# A minibinder for a bacterial BLUF domain protein

We start with a 68-residue minibinder that lays two helices against a BLUF domain-containing protein from Pseudomonadota. The structures and binding outcomes here are all computed predictions, with nothing measured.

The target: MPIRAVVYTSEAAADIAASRLGQTGGRLCGIVDDAARFNRDAGVTGVLLFDGARFVQYMEGPDDGLQVAYSRVLGASSHSGLIELQRGRVGQRRLPFWPMHWLPVEPTELRRVAGADWTGFVQREGTAAPTTTATGMELLRALVEPYTASPSTESP

The starting binder: MIELVKRLISRLDATFMGAFQGYLEFRRRSKSERAKRRRKRALIRALREWMETREILKAILEELERQQ

Here is the predicted structure of the unmutated complex.
Amino acid sequence: MPIRAVVYTSEAAADIAASRLGQTGGRLCGIVDDAARFNRDAGVTGVLLFDGARFVQYMEGPDDGLQVAYSRVLGASSHSGLIELQRGRVGQRRLPFWPMHWLPVEPTELRRVAGADWTGFVQREGTAAPTTTATGMELLRALVEPYTASPSTESP
Amino acid sequence: MIELVKRLISRLDATFMGAFQGYLEFRRRSKSERAKRRRKRALIRALREWMETREILKAILEELERQQ
């Protein structure tokens, strides 16, 4: 089955962006858990980047599951001002780790990901030339990689 | 037992969210790049611990729900 993906940026709703330090269970965490439950059943994996004010979300999966997952995102009250950065085929999963998880990033990191080239969801294998500008997919992967704890490095 | 694990996950998430929001506020007000980098490294370590602990709690929750 071909895997498709979508990536977008948006503005977080005020009650998510507010400085409510130390509050019980942020609305964000609940929304992400709900998305993960739905995405698991739909065969969708992805990640939500949050910088305190804005989101970038990447989702991938089979077309029918992804279409419904993205429809739910478009209707969600957790954000507004959605700008789709890219949509299309990715061939195989690029971020298979979670049905959905959020990761905090700095505003500069979020802007860099949102402003990168997402054409074709290109992710170059192996050692990319150091002078090559990173693609959006490469930047996202680098942000996620420290948290993908234990790809098995043990060769049996 | 299920509700206790759910409450524990919620409290864990709230604690981390507060730390993250505190970091963003510190970053906005601070003029020291060195201090910002140091606080960010500490936040990254806390995030890894939060994710690992959360994975364990979710696995426990799933097992408890299966036994129901």
């Amino acid at each position: 089955m071909p895997i498709r993906a979508v990536v977008y940026t948006s503005e977080a709703a005020a009650d998510i962006a507010a400085s409510r330090l130390g509050q019980t269970g942020g609305r964000l965490c609940g929304i992400v858990d709900d998305a993960a439950r739905f995405n698991r059943d739909a065969g969708v994996t992805g990640v939500l980047l949050f910088d305190g004010a804005r989101f970038v979300q990447y989702m991938e999966g089979p077309d029918d599951g992804l279409q419904v997952a993205y429809s739910r995102v478009l209707g969600a009250s957790s954000h507004s001002g959605l700008i789709e950065l890219q949509r299309g085929r990715v061939g195989q999963r690029r971020l298979p780790f979670w049905p959905m998880h959020w990761l905090p990033v700095e505003p500069t990191e979020l802007r860099r990901v949102a402003g990168a080239d997402w054409t074709g969801f290109v992710q170059r294998e192996g050692t990319a030339a150091p002078t090559t500008t990173a693609t959006g997919m490469e930047l996202l992967r680098a942000l996620v990689e420290p948290y993908t704890a234990s790809p098995s490095t043990e060769s049996p | 037992m299920i509700e206790l694990v759910k409450r524990l996950i919620s409290r864990l998430d709230a604690t981390f969210m507060g730390a993250f929001q505190g970091y963003l506020e510190f970053r906005r007000r601070s003029k020291s790049e060195r201090a910002k980098r140091r606080r960010k490294r500490a936040l990254i370590r806390a995030l890894r611990e939060w994710m690992e602990t959360r994975e364990i709690l979710k696995a426990i929750l799933e097992e408890l729900e299966r036994q129901q």

From the binder's first helix, F16, M17 and F20 gather around target W102, while Y23 and R27 reach target E106. From the second, I44, L47, R48 and M51 meet target Y147, and R54 pairs with target D33. This design is our first reference, the best so far, on which mutants are built and against which they are judged.

1. F20K/M51Y is predicted to weaken binding greatly. The model cannot place this mutant reliably, so we have only the old contacts. Binder F20 sits among target F50, D51, W102 and P104, and M51 lies against target W98, H101 and Y147. A charge in the largely hydrophobic site at 20 is probably costly, though the bulkier tyrosine may contribute.

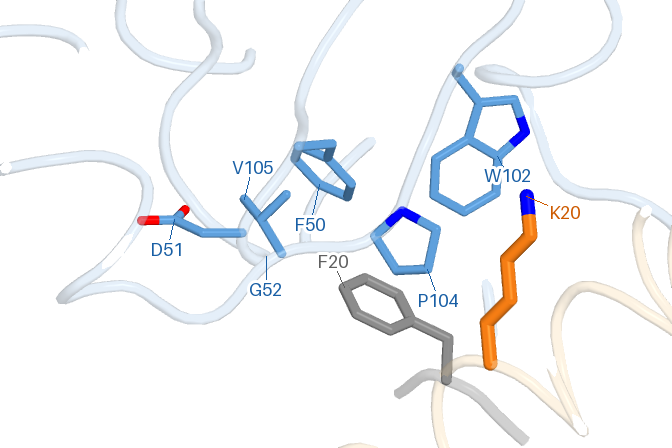
F20K near target F50, D51, W102 and P104, with the old side chain gray, the new one orange and target residues blue. Throughout, dashed lines are the polar contacts of just the one model drawn; only those that persist from model to model count as bonds in the text.

2. D13N/F20E/R54W underperforms by a wide margin in silico, and its pose is uncertain. Asparagine removes a negative charge near target D33, but tryptophan gives up the salt bridge to that same residue. Glutamate, meanwhile, puts an acid beside target D51. Both charges tried at binder position 20 now accompany losses, suggesting a preference for a nonpolar side chain.

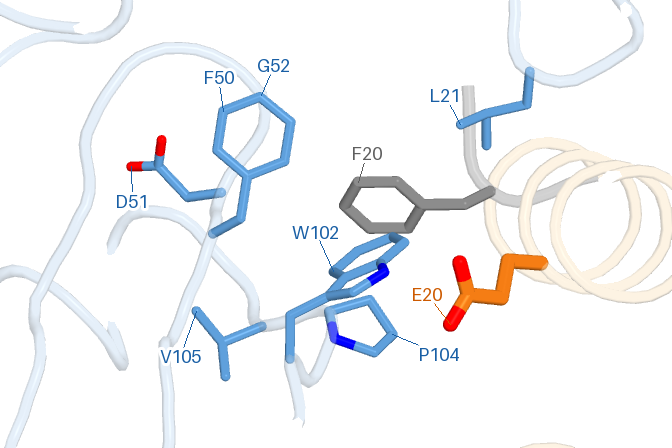
F20E with target F50, D51, W102 and P104.

3. M17F/W50Y/M51Q is expected to be a much weaker binder. In the reference, all three positions touch the target strand carrying H101 and W102. A rigid ring at 17 or a polar amide at 51 might fit poorly, but without a dependable pose we cannot assign the blame.

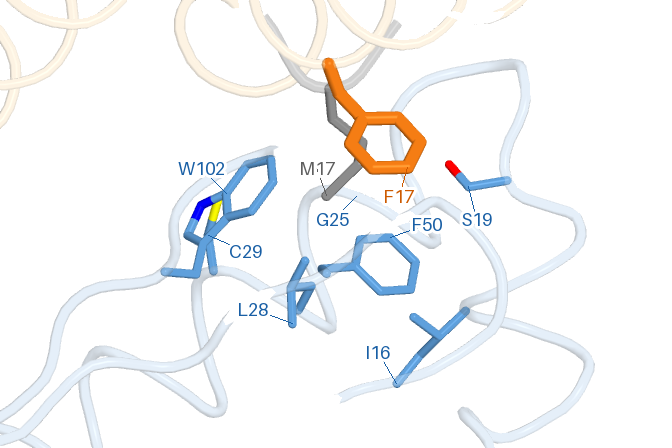
M17F near target L28, C29 and W102.

4. A14V/L24Y/L47A leaves predicted binding about the same. Binder V14 only grazes target G22, as alanine did. Y24 settles against target P107, while A47 loses target P104 and keeps Y147. Binder R48 also gains a backbone hydrogen bond to target A149 and contact with P151. Gains and losses may cancel, and we keep the starting design.

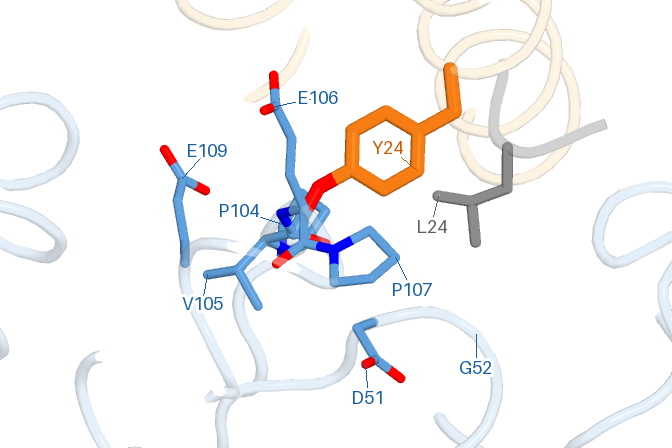
L24Y beside target D51, G52 and P107.

5. With D13M/R54N, predicted binding weakens sharply, and no trustworthy pose emerges. Methionine could suit the contact with target C29, but short, neutral asparagine cannot reproduce the salt bridge to target D33. Losing that pair is a plausible cause, although the edits are not separated.

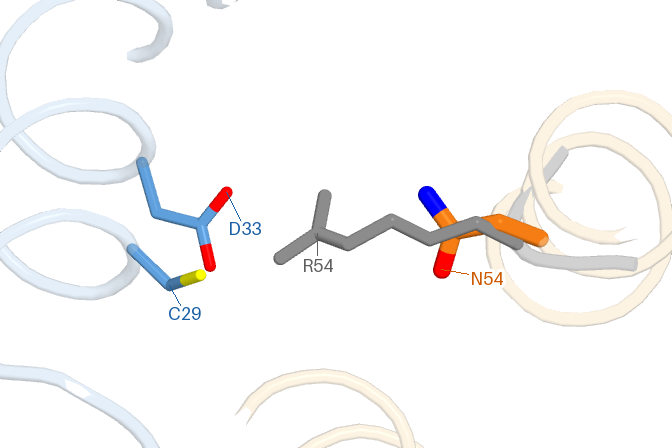
R54N near target C29 and D33, with the mutant overlaid on the reference pose.

6. Q21H/Y23K/L47E falls far below the reference in silico, with its placement unresolved. Binder Q21 had hydrogen-bonded to the backbone of target A18, and Y23 to target E106. L47 lay against target P104 and Y147. Since alanine was tolerated there, at least in combination, glutamate's charge is a likelier problem than the loss of leucine.

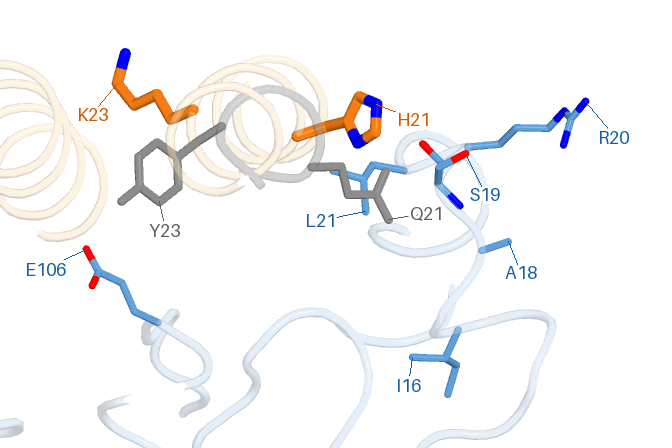
Q21H and Y23K with target A18, L21 and E106.

7. W50Y/E52R is predicted to strengthen binding greatly, and becomes the reference. Binder W50 rested against target H101 and W102, whereas Y50 only brushes target C29 and W102. R52 just reaches target T153, where glutamate had no steady partner, and binder Q21 loses contact with target L21. These contacts do not explain the gain. W50Y also appeared in mutant 3, so its companions evidently matter.

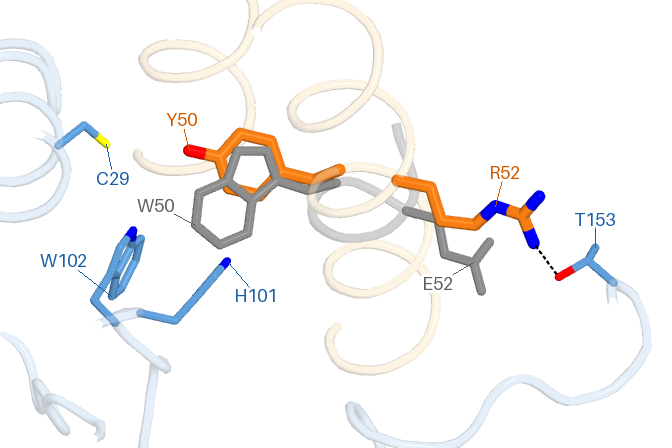
W50Y and E52R with target C29, H101, W102 and T153.

8. D13I/K40N/R54H is expected to bind far more weakly, and the model settles on no reliable arrangement. Isoleucine replaces the aspartate against target C29. Binder K40 had salt bridges to target E106 and E109, and R54 to target D33. Asparagine and mostly neutral histidine are probably poor substitutes for long, positive side chains facing these acids.

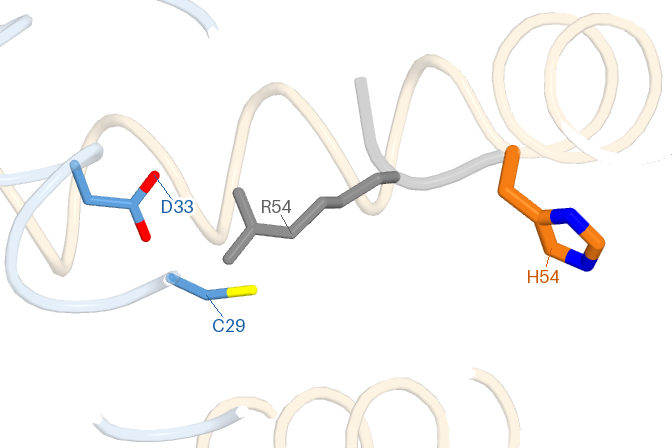
R54H near target C29 and D33, with the mutant superimposed on the reference pose.

9. I44V/R54Y/K58Y also underperforms heavily in silico, without a credible pose. Valine shortens the side chain against target Y147. The tyrosines remove the charges through which binder R54 and K58 pair with target D33, which may cost more than is gained by easing repulsion from target R37.

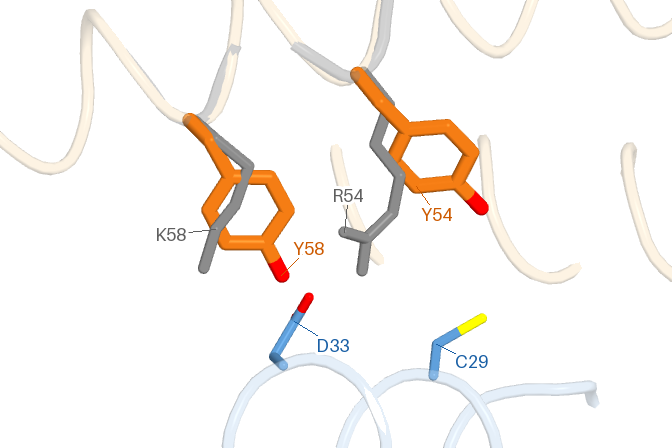
R54Y and K58Y near target C29 and D33, with the mutant laid over the reference pose.

10. F16V/Y23N/R27N is expected to be a stronger binder, and we carry all three edits forward. Binder V16 keeps target W102 but loses P104. N23 gives up tyrosine's hydrogen bond to target E106, and N27 trades a salt bridge with E106 for a hydrogen bond. Binder K40 also releases E106, while I44 gains target P146. Perhaps smaller side chains let the helices seat better, but the contacts offer no clear explanation.

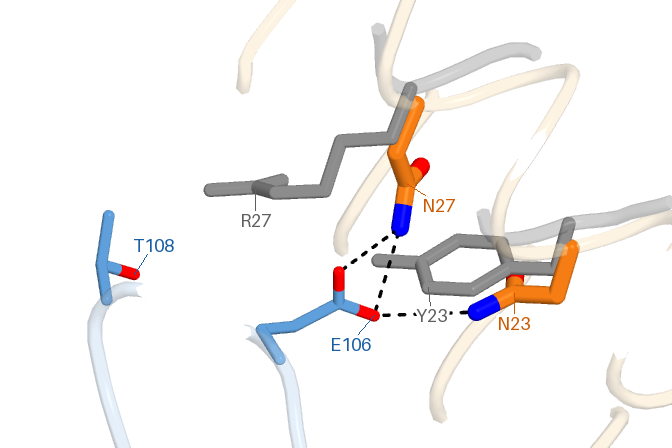
Y23N and R27N with target E106 and T108.

11. For M17R/R52D/K58R, the prediction is much weaker binding and an uncertain pose. Arginine brings charge to binder position 17, where methionine nestled against target G25, L28 and W102. Aspartate replaces R52, which in the current reference hydrogen-bonds to target T153. K58R preserves the charge facing target D33, making the other edits likelier suspects.

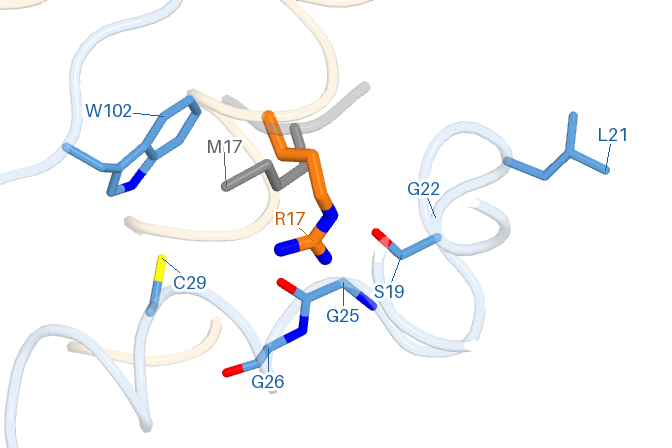
M17R near target G25, C29 and W102.

12. V16F/N23Y/L47W outperforms the reference in silico and takes its place. Restored binder F16 regains target P104, while restored Y23 only skims target E106. W47 keeps leucine's partners, target P104 and Y147, and extends to W98, H101 and L103, as binder M51 loses W98. It also hydrogen-bonds to the backbone of target W102. A broad ring with a hydrogen-bond donor seems well suited here, though the reversions may share the credit.

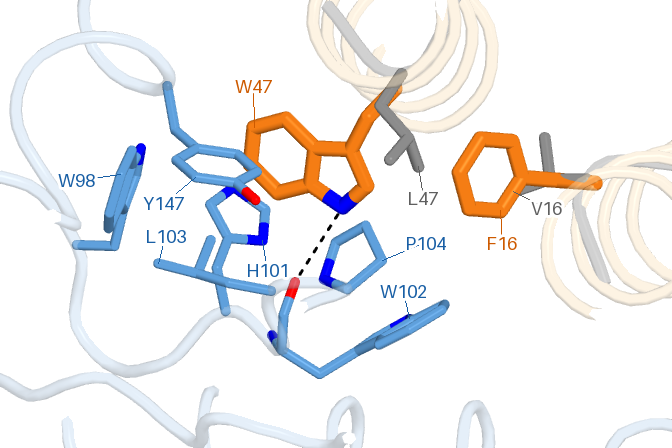
L47W and V16F with target W98, H101, W102, L103, P104 and Y147.

13. W47Y/E49R is expected to bind about as well as the reference, which stays. Binder Y47 loses target W98 and H101, but keeps L103, P104, Y147 and the backbone hydrogen bond to W102, which it now also leans against. R49 loses glutamate's faint contact with target P151. Tyrosine apparently supplies much of what tryptophan does.

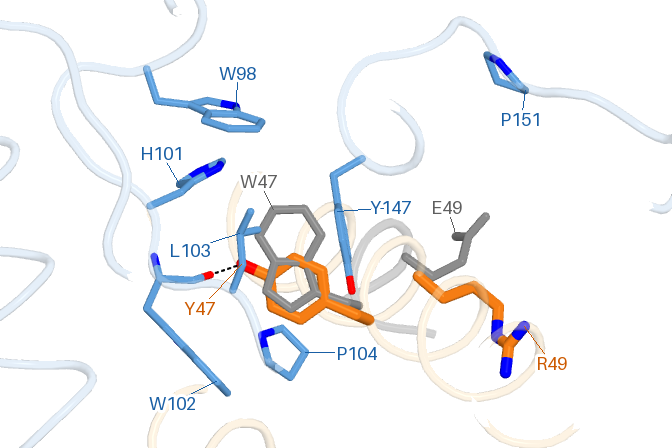
W47Y and E49R with target W102, P104, Y147 and P151.

14. Y23M/N27V/Y50T is predicted to weaken binding substantially. Binder V27 touches target E106 but cannot keep asparagine's hydrogen bond, and neither M23 nor T50 finds a steady partner. A nonpolar group against a carboxylate may be unfavorable, and Y50 may matter more than its light contacts suggest.

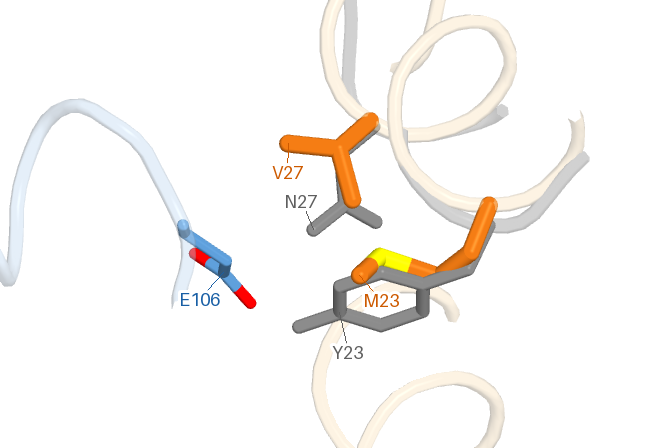
Y23M and N27V beside target E106.

15. Q21P/L24M/K58Q underperforms by a large margin in silico. Binder P21 still touches target S19 but loses the hydrogen bond to its backbone, and proline can distort a helix. Q58 reduces the salt bridge with target D33 to a hydrogen bond, and binder F16 loses target P104. Closer contact from M24 to target D51, E106 and P107, and from binder W47 to target W102, apparently cannot compensate.

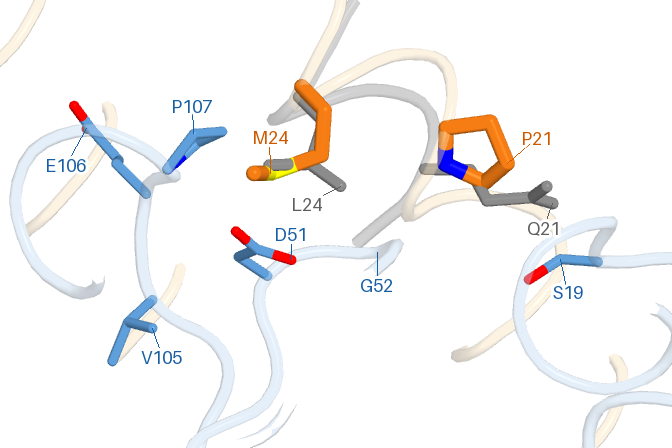
Q21P and L24M with target S19, D51, E106 and P107.

16. W47P/K58M is expected to be a far weaker binder. Binder P47 retains only target P104 and Y147, losing the backbone hydrogen bond, and M58 makes just glancing contact with target D33. Binder N27, L43 and I44 lose contacts too, consistent with proline disturbing the second helix, although the lost salt bridge may also count.

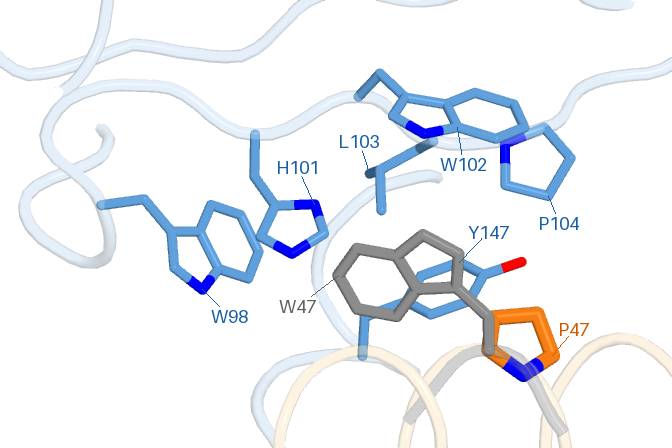
W47P among target W98, H101, W102, P104 and Y147.

Mutant 12 is the best design overall, carrying R27N/L47W/W50Y/E52R relative to the start. It is predicted to bind much more strongly than the starting design, with a confidently modelled interface.

Its sequence: MIELVKRLISRLDATFMGAFQGYLEFNRRSKSERAKRRRKRALIRAWREYMRTREILKAILEELERQQ

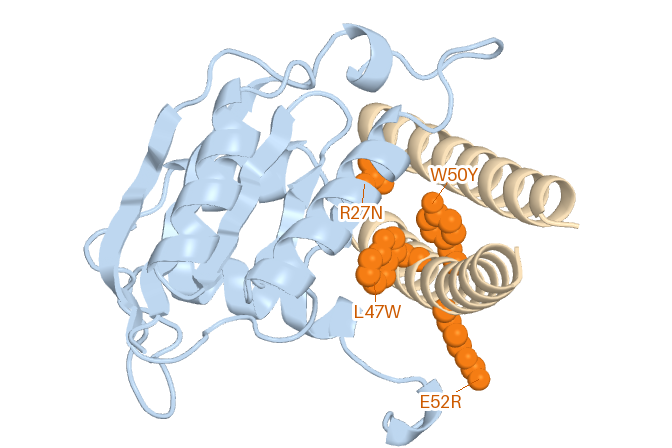
The final complex, with the target pale blue, the binder pale orange and side chains that differ from the start as orange spheres.

So what does this target want? Every mutant combines edits, so these preferences are inferences. The predictions favor hydrophobic cover over the target strand from H101 to P104, supplied by binder F16, M17, F20 and M51, although valine is accommodated at 16. At binder position 47 they favor tryptophan or tyrosine, rings that also hydrogen-bond to the backbone of target W102, with binder I44 and R48 alongside against target Y147.

Around that core, they favor binder R54 and K58 facing target D33, K40 facing target E109, and hydrogen bonds from binder N27 to target E106 and binder Q21 to the target's S19 loop. Binder Y50 and R52 are favored as a pair, for reasons the contacts leave open. The predictions argue against charges at binder positions 17, 20 and 47, neutral replacements opposite target D33, and proline within either helix.